Interviewer: The target is a UBX domain-containing protein from Aspergillus, possibly just one domain of it. The binder is an antibody Fv with heavy (HC) and light (LC) variable domains.

The target sequence is: MSDRKRVIIRFDWDKFNDVNEKVINIIREDTGTDQFIVQPSYPPVYHPPPLSEDAIEKLKALDGVQLTFPDDEE

The starting design is: VH: EVQLVQSGAEVKKPGESLKISCKGSGYTFTIELIGWVRQMPGEGLEWLGIIHVDEEDAKYSPSFQGQVTISVDKSINTAYLHWSSLKASDTAMYFCARYRKVDILNGKLIHALDPWGQGTLVTVSS VL: EIQMTQSPSTLSASVGDRVTITCRASQSIGIALAWYQQKPGKAPKLLIYKASTLESGVPSRFSASGSGTEFTLTISGLQPDDFATYYCQQQDVTSSAFGQGTKVEIK

The predicted pose of the binder on its target:
Amino acid sequence: MSDRKRVIIRFDWDKFNDVNEKVINIIREDTGTDQFIVQPSYPPVYHPPPLSEDAIEKLKALDGVQLTFPDDEE
Amino acid sequence: EVQLVQSGAEVKKPGESLKISCKGSGYTFTIELIGWVRQMPGEGLEWLGIIHVDEEDAKYSPSFQGQVTISVDKSINTAYLHWSSLKASDTAMYFCARYRKVDILNGKLIHALDPWGQGTLVTVSS
Amino acid sequence: EIQMTQSPSTLSASVGDRVTITCRASQSIGIALAWYQQKPGKAPKLLIYKASTLESGVPSRFSASGSGTEFTLTISGLQPDDFATYYCQQQDVTSSAFGQGTKVEIK
């Protein structure tokens, strides 16, 4: 059983098109799905299934990707 | 319907400052990308840049970086194009336009310019 | 940055003619290309987006095709209202470059 965290994914608006395909691929490879809740703004806000630590590290390495961890303590 | 109304024509001298405006109206004008396009007399369309209204953050064509400033006052849905010191070569028609999302392809958002403002003619001469 | 090159620069034609305008991108842009029509003293008007999709209200005599680096706009049966300048544009919010334009003039 791997430790997984809920994450909210946001984008720099001017980098979304450069990086979004990579973000979707990371989520799909880690969770088996690219179907998740999307807040429809420009850029959109992603609410994927809980992600592994490995997937989170891959996302952190991407330029223009911002992560928020709603389950982290205050 | 979304409409863009631009400020009136300007006649200026070299070295003067100028700020022209593009006021948007529409029932859900809260998440918009506004672009600026220059057209020199008898010439084609040149993309100057774009601004994200809500974040008040602009991106410029590399060819025009540092030549003009794009800004927005989101409280009144108005974008601006600003020169601190006009040159005769700034004589042109200036259009604003809204980026309308028209699709998503391979994870990329695709936009087209619609609607356009009516244009602002700026004439800079001695 | 991607450069858009349009040809011809000027085209003389008669009512009823078939005209074709070409746009070339310096790098592949897939199908992310729009076409605009502009008449003197007026703002441009969106005709086509995604390389081949007609905007609502655009007459069916307008058509377009292409992908990657080569794109065409065709007017089949040119009408008086079609004498204008036509521009292609890359559909990228961070680099929305236009072609140089093609002026379609009455012969």
């Amino acid at each position: 059983m791997s430790d997984r965290k809920r994450v909210i994914i946001r984008f720099d608006w001017d980098k979304f098109n450069d990086v979004n395909e990579k973000v979707i691929n990371i989520i799909r490879e880690d969770t088996g799905t690219d179907q998740f809740i999307v807040q429809p703004s420009y850029p959109p806000v992603y609410h994927p299934p809980p992600l592994s630590e490995d997937a989170i590290e891959k996302l952190k390495a991407l330029d223009g990707v911002q992560l928020t961890f709603p389950d982290d303590e205050e | 319907e979304v409409q863009l109304v631009q400020s009136g024509a300007e006649v200026k001298k070299p070295g003067e400052s100028l700020k022209i405006s593009c006021k948007g109206s529409g029932y859900t004008f809260t998440i918009e990308l506004i672009g600026w396009v220059r057209q020199m007399p008898g010439e084609g369309l040149e993309w100057l840049g774009i601004i994200h209204v809500d974040e008040e953050d602009a991106k410029y064509s590399p060819s025009f970086q540092g030549q003009v400033t794009i800004s927005v006052d989101k409280s009144i849905n108005t974008a601006y194009l600003h020169w601190s010191s006009l040159k005769a070569s700034d004589t042109a028609m200036y259009f604003c336009a809204r980026y309308r999302k028209v699709d998503i392809l391979n994870g990329k958002l695709i936009h087209a310019l619609d609607p356009w403002g009516q244009g602002t003619l700026v004439t800079v001469s001695s | 940055e991607i450069q858009m090159t349009q040809s011809p620069s000027t085209l003389s034609a008669s009512v009823g003619d078939r005209v074709t305008i070409t746009c070339r991108a310096s790098q592949s842009i897939g199908i992310a290309l729009a076409w605009y029509q502009q008449k003197p003293g007026k703002a441009p008007k969106l005709l086509i987006y995604k390389a081949s999709t007609l905007e609502s209200g655009v007459p069916s005599r307008f058509s377009a095709s292409g992908s990657g680096t080569e794109f065409t706009l065709t007017i089949s049966g040119l009408q008086p209202d079609d004498f204008a300048t036509y521009y292609c544009q890359q559909q990228d919010v961070t680099s929305s470059a236009f072609g140089q334009g093609t002026k379609v003039e009455i012969k």

Where does the antibody sit?

Designer: Against a helix and nearby loops, one carrying Trp13 and another Tyr42. Residues marked HC or LC belong to the antibody and the rest to the target, numbered sequentially along each chain. Every structure and binding outcome here comes from computation, not experiment.

Interviewer: What happens with lysine in place of LC Thr94, which rests against Asp14?

Designer: Predicted binding is essentially unchanged, so the starting design remains the running best. The lysine keeps that contact and forms a salt bridge with Asp18. The cost of restraining a flexible, hydrated side chain may cancel the gain.

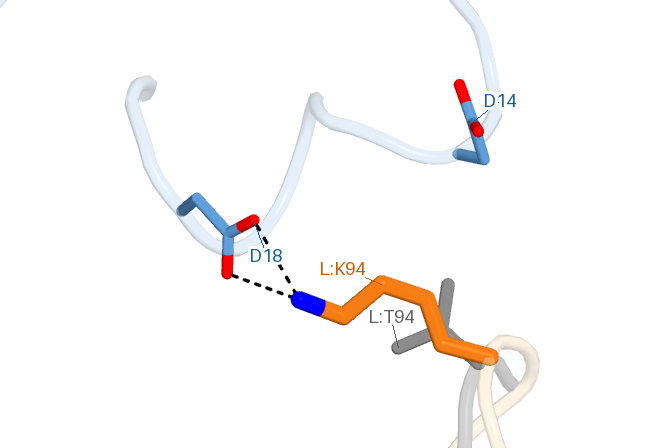
Lysine in place of LC Thr94 near Asp14 and Asp18, with the old side chain gray, the new one orange and target residues blue. Dashes in these pictures mark polar contacts in a single prediction; the text goes by what most predictions agree on, which may be fewer bonds.

Interviewer: Take isoleucine in place of HC Leu33, glutamate in place of HC Asp57 and arginine in place of HC Leu109. What do the originals touch?

Designer: HC Leu33 lies against Trp13 and Tyr42, and HC Asp57 touches and hydrogen-bonds to Trp13. HC Leu109 meets Phe16 and Tyr42, while its backbone bonds to Asn17. Predicted affinity decreases, and no reliable binding arrangement emerges. A charge among those aromatic rings may be unwelcome, but any of the three could be responsible.

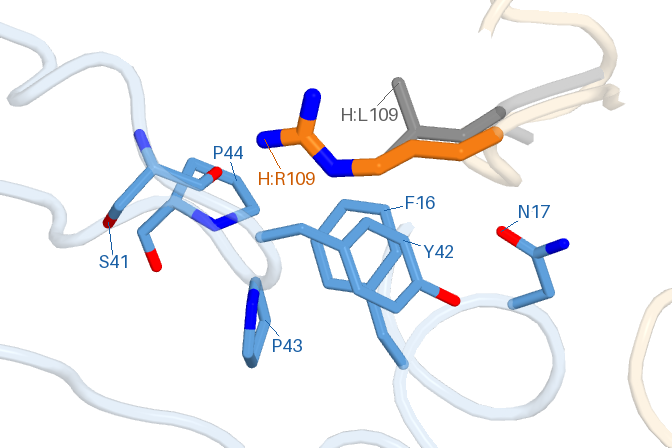
Arginine in place of HC Leu109 near Phe16, Asn17 and Tyr42, overlaid on the earlier design's pose.

Interviewer: And asparagine in place of HC Asp57, the Trp13 partner, with proline in place of HC Leu109, beside Phe16 and Tyr42?

Designer: The pair is predicted to be harmful, again leaving the docking uncertain. Proline restricts the backbone and could disturb the bond to Asn17, though its effect cannot be separated from the asparagine's.

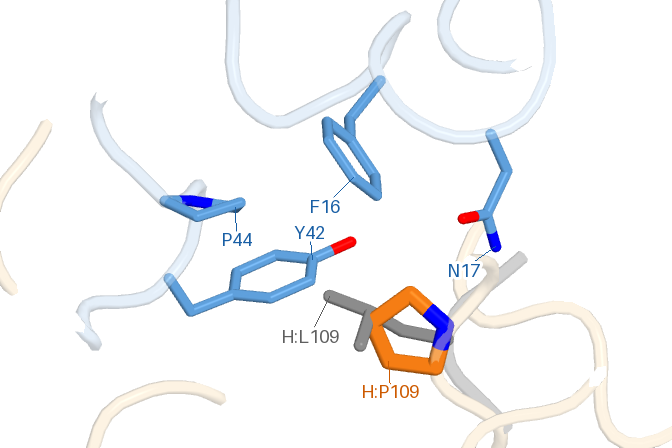
Proline in place of HC Leu109 near Phe16, Asn17 and Tyr42, overlaid on the earlier design's pose.

Interviewer: What about tyrosine in place of HC Leu109 alone, against those same two rings?

Designer: Predicted binding is greatly improved, making this the running best. Tyrosine keeps the leucine's contacts and also reaches Pro44. Elsewhere, HC Glu32 gains a hydrogen bond to the Tyr42 backbone and LC Val93 meets Tyr42, although HC Asp57 packs less against Trp13. A broad ring probably fills this patch of aromatics and proline more completely.

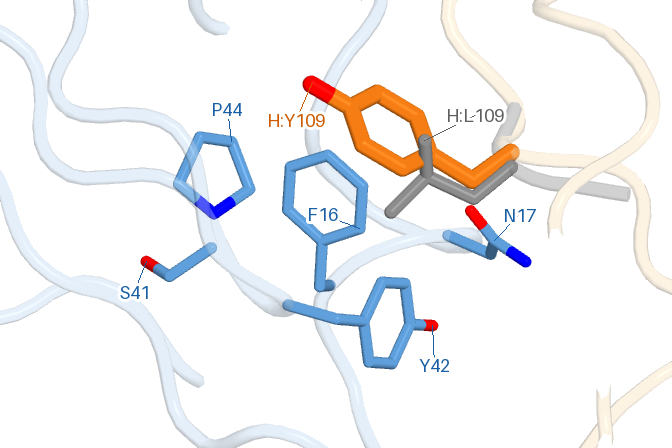
Tyrosine in place of HC Leu109, with Phe16, Asn17, Tyr42 and Pro44.

Interviewer: How does alanine fare in place of HC Leu33, which contacts both Trp13 and Tyr42?

Designer: Predicted affinity decreases sharply, and the antibody has no dependable placement. A methyl group is probably too short to bridge the two rings.

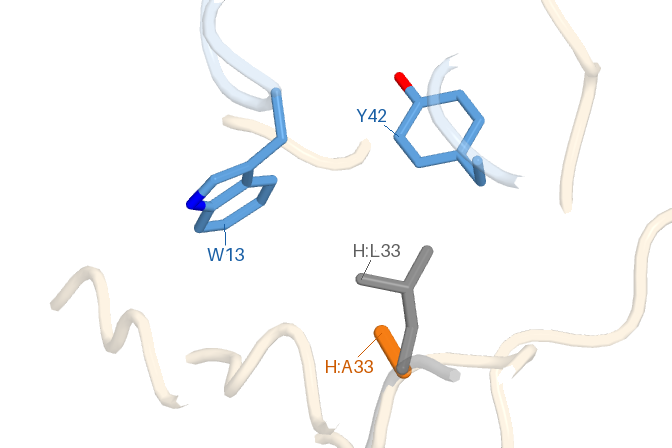
Alanine in place of HC Leu33 near Trp13 and Tyr42, overlaid on the earlier design's pose.

Interviewer: Consider serine in place of HC Gly107, whose backbone bonds to Asn20, with asparagine in place of HC His111, which leans on Tyr42.

Designer: Predicted binding is reduced. Serine keeps the bond and adds contact with Asn20 and Glu21, but asparagine only grazes Tyr42. Losing ring contact may outweigh the gain, or the loop may need glycine's flexibility.

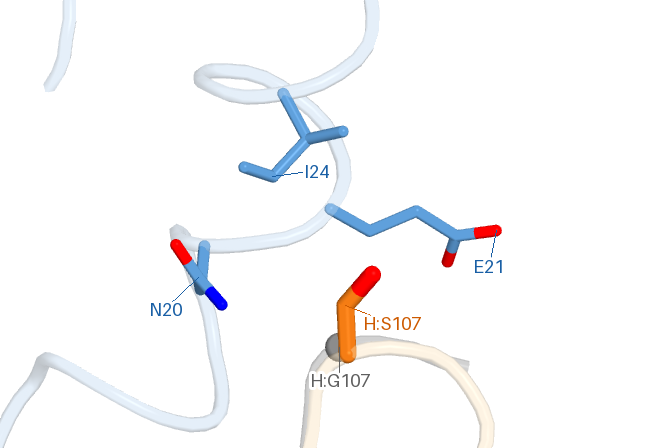
Serine in place of HC Gly107, with Asn20, Glu21 and Ile24.

Interviewer: What of arginine in place of HC Asn106, which hardly reaches Glu21, and isoleucine in place of LC Thr94, beside Asp14?

Designer: Predicted affinity increases, and both mutations join the running best. Arginine forms a salt bridge with Glu21, isoleucine stays against Asp14, and HC Asp57 packs against Trp13 again. Charge pairing and extra nonpolar surface may both contribute.

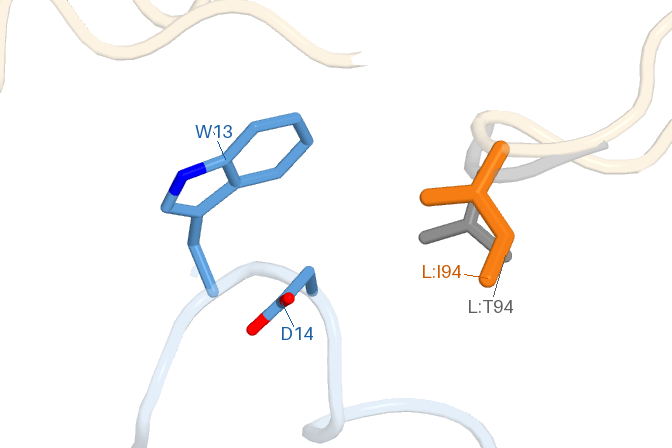
Isoleucine in place of LC Thr94, with Trp13 and Asp14.

Interviewer: And phenylalanine in place of HC His111, the neighbor of Tyr42?

Designer: That is predicted to be very harmful. The new ring still meets Tyr42, but HC Glu32 loses contact with Ser41, and LC Ile94 with Asp14. In these surroundings, the larger, less polar ring may shift the loops.

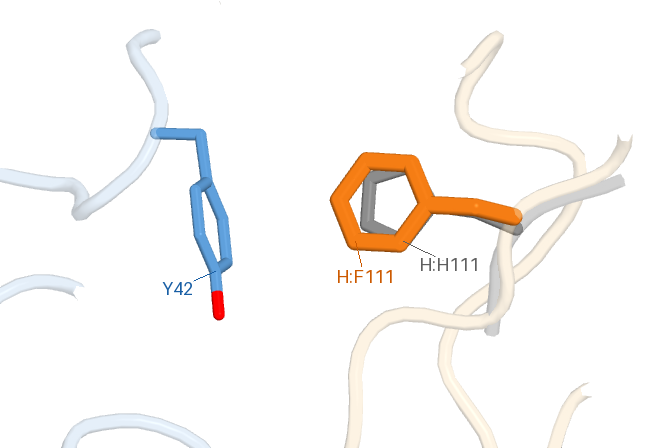
Phenylalanine in place of HC His111, with Tyr42.

Interviewer: HC Ile50 and HC Glu55 both touch Trp13 in the running best. What follows from phenylalanine in place of HC Ile50 and glutamine in place of HC Glu55?

Designer: Predicted binding is much reduced. Phenylalanine still contacts Trp13, while glutamine only brushes Trp13 and Pro43. Crowding or lost packing around the tryptophan could explain it, but the two mutations are not separated.

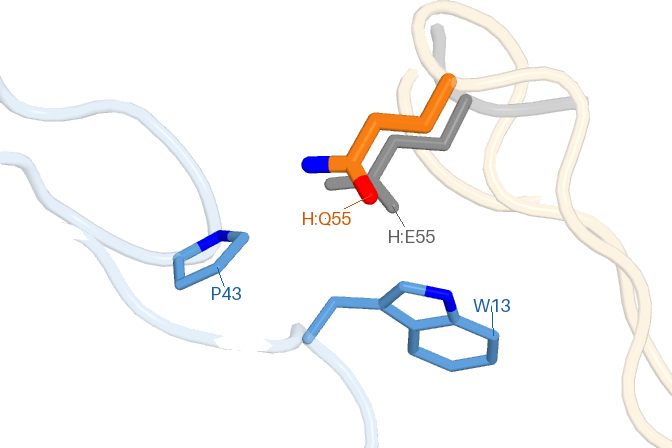
Glutamine in place of HC Glu55, with Trp13 and Pro43.

Interviewer: What about glycine in place of HC Thr28, which has no lasting target contact?

Designer: It is predicted to be harmless, with no clear gain, so the running best stands. Glycine also stays clear of the target, suggesting this side chain matters little.

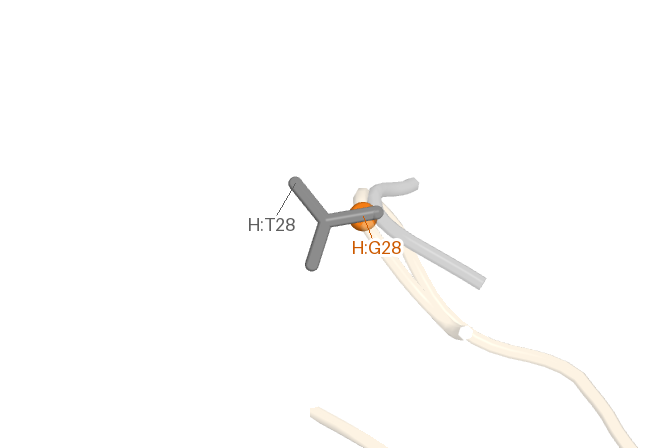
Glycine in place of HC Thr28, with no target residue close enough to draw.

Interviewer: Suppose we have leucine in place of HC Tyr109, which spans Phe16, Tyr42 and Pro44, and threonine in place of LC Ile94, next to Asp14.

Designer: Predicted affinity decreases steeply. Threonine still touches Asp14, but leucine misses Pro44, and HC Glu55 comes away from Trp13. Given the earlier gain from tyrosine, losing its ring is the likelier cause.

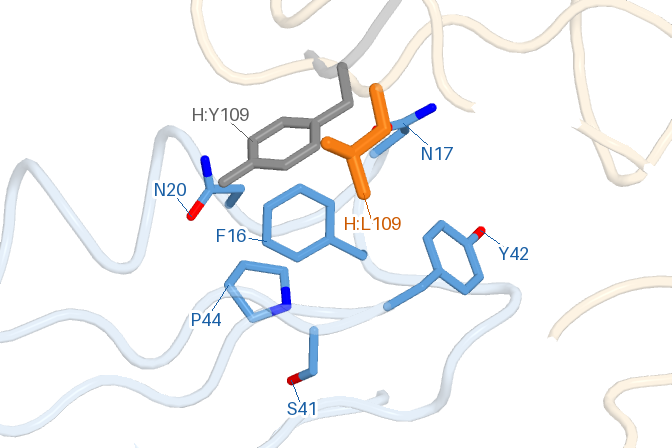
Leucine in place of HC Tyr109, with Phe16, Tyr42 and Pro44.

Interviewer: How about serine in place of HC Lys59, with arginine in place of HC His111?

Designer: The lysine touches Trp13 and Asp14, forming a salt bridge with the latter, and the histidine meets Tyr42. Predicted binding is severely reduced. Serine retains only Trp13, arginine still reaches Tyr42, and HC Glu32 leaves Ser41. The missing salt bridge is a plausible cause, as is the new charge beside Tyr42.

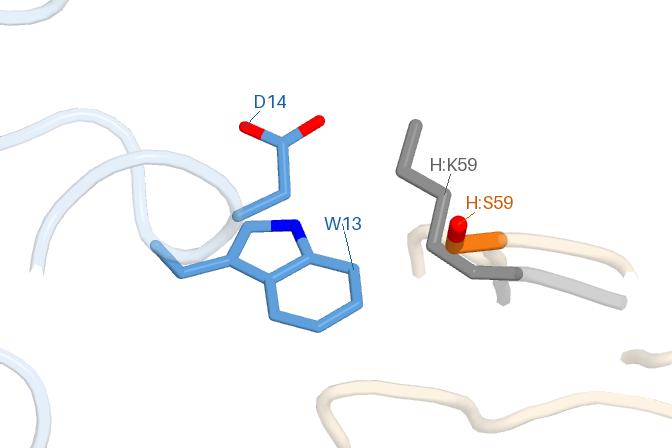
Serine in place of HC Lys59, with Trp13 and Asp14.

Interviewer: And glutamine in place of LC Glu55, which makes no steady target contact, with threonine in place of LC Ile94, against Asp14?

Designer: This variant is predicted to be harmful. Glutamine stays off the target, threonine keeps Asp14, and HC Asp57 loses its packing against Trp13. That hints that isoleucine helps, though an indirect effect of glutamine remains possible.

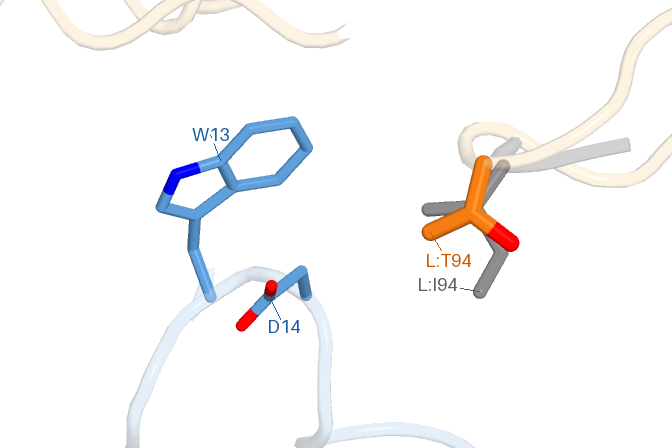
Threonine in place of LC Ile94, with Trp13 and Asp14.

Interviewer: Take isoleucine in place of HC Glu55, serine in place of HC Arg106 and phenylalanine in place of HC Tyr109.

Designer: The originals contact Trp13, Glu21 and the patch around Phe16, respectively. Predicted affinity decreases. Isoleucine and phenylalanine preserve their predecessors' contacts, but serine scarcely reaches Glu21. The broken salt bridge is the visible suspect, although the other mutations may contribute.

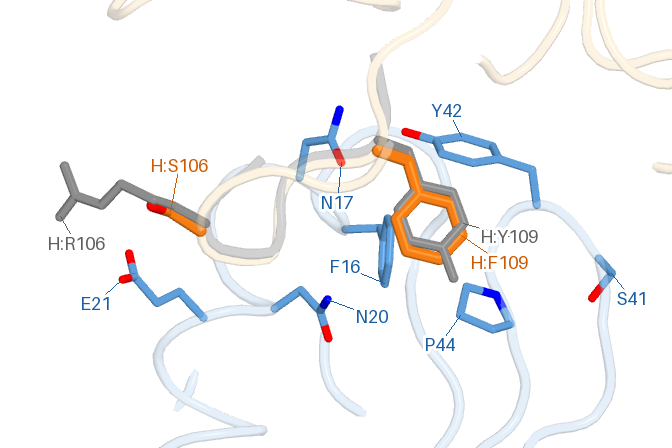
Phenylalanine in place of HC Tyr109 and serine in place of HC Arg106, with Phe16, Glu21, Tyr42 and Pro44.

Interviewer: What does leucine in place of HC Tyr109 do by itself, where the ring covers Phe16, Tyr42 and Pro44?

Designer: Predicted binding is greatly reduced. The Pro44 contact disappears, and HC Glu32 loses both Ser41 and its bond to the Tyr42 backbone. This isolates the tyrosine's value and suggests it helps seat that whole target loop.

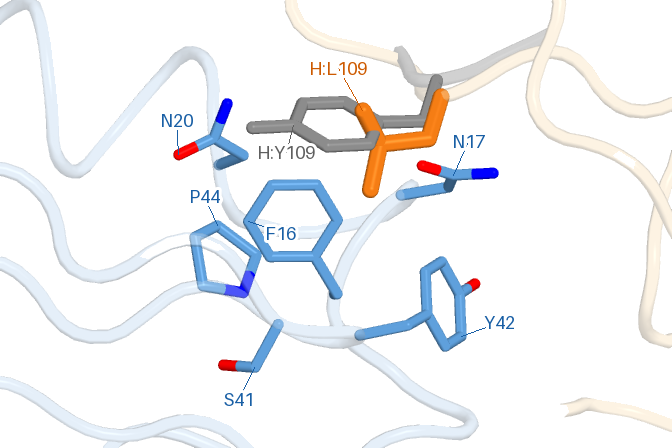
Leucine in place of HC Tyr109, with Phe16, Ser41, Tyr42 and Pro44.

Interviewer: What about glutamine in place of HC His52, isoleucine in place of HC Arg106 and phenylalanine in place of HC Tyr109?

Designer: The histidine touches Trp13 and bonds to the Tyr42 backbone, the arginine pairs with Glu21, and the tyrosine covers Phe16, Tyr42 and Pro44. The combination is predicted to be very harmful. Glutamine and phenylalanine keep those contacts, while isoleucine makes little contact with Glu21. Losing the salt bridge may hurt, as may losing the histidine ring or tyrosine hydroxyl.

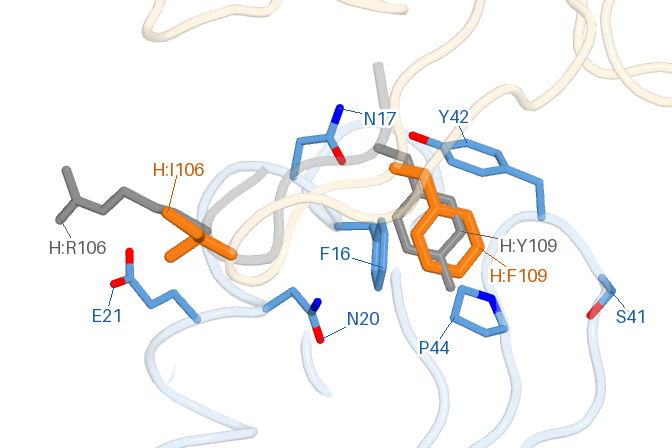
Phenylalanine in place of HC Tyr109 and isoleucine in place of HC Arg106, with Phe16, Glu21, Tyr42 and Pro44.

Interviewer: Consider phenylalanine in place of HC His111, leucine in place of LC Ile31 and phenylalanine in place of LC Ala32.

Designer: Of the originals, only the histidine steadily touches the target, at Tyr42. Predicted binding is improved, and this becomes the running best. HC Phe111 lies against Tyr42, while neither new LC residue holds a target contact. Since HC Phe111 alone fares badly, one or both LC mutations evidently compensate, perhaps by supporting the HC loop. The target contacts do not explain how.

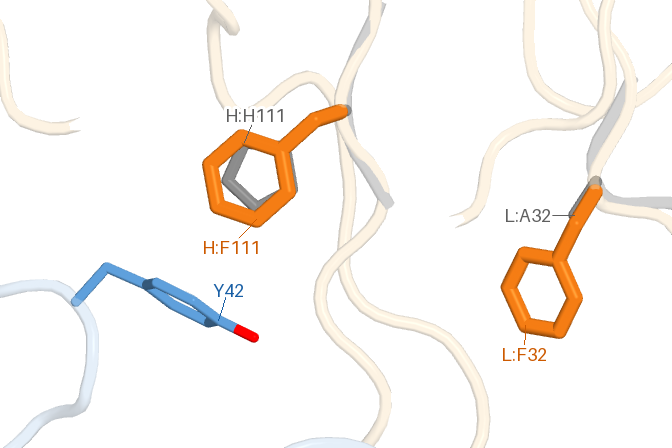
Phenylalanine in place of both HC His111 and LC Ala32, with Tyr42.

Interviewer: Which design comes out best overall?

Designer: That one, with predicted binding greatly improved over the start and a confidently modelled interface. It carries HC Arg106, HC Tyr109, HC Phe111, LC Leu31, LC Phe32 and LC Ile94.

Its sequence is: VH: EVQLVQSGAEVKKPGESLKISCKGSGYTFTIELIGWVRQMPGEGLEWLGIIHVDEEDAKYSPSFQGQVTISVDKSINTAYLHWSSLKASDTAMYFCARYRKVDILRGKYIFALDPWGQGTLVTVSS VL: EIQMTQSPSTLSASVGDRVTITCRASQSIGLFLAWYQQKPGKAPKLLIYKASTLESGVPSRFSASGSGTEFTLTISGLQPDDFATYYCQQQDVISSAFGQGTKVEIK

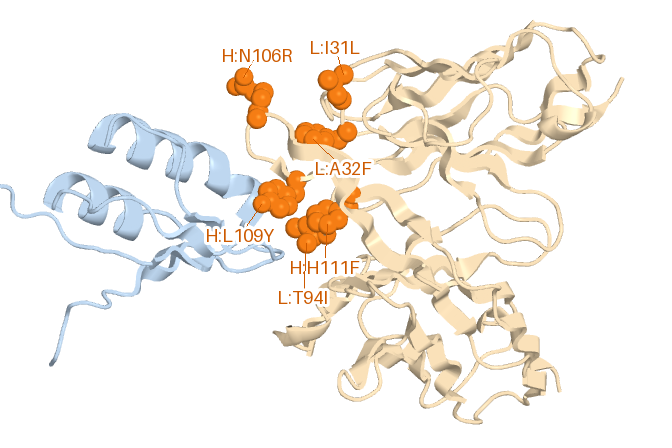
The whole final complex, with the target pale blue, the binder pale orange and side chains that differ from the start as orange spheres.

Interviewer: What does this target want from a binder?

Designer: The predictions favor close packing around Trp13 and Tyr42. The clearest preferences are tyrosine at HC 109, reaching Phe16, Tyr42 and Pro44, and a side chain with leucine's reach at HC 33. HC Ile50, HC His52, HC Glu55 and HC Asp57 surround Trp13, joined by nonpolar LC Ile94, while hydrogen bonds hold Asn17, Asn20 and the Tyr42 backbone.

With less certainty, they favor positive charges at HC 59 and HC 106, facing Asp14 and Glu21, though an added salt bridge to Asp18 brings no clear benefit. They argue against shrinking HC 33 or HC 109, and against phenylalanine at HC 111 without the accompanying LC mutations.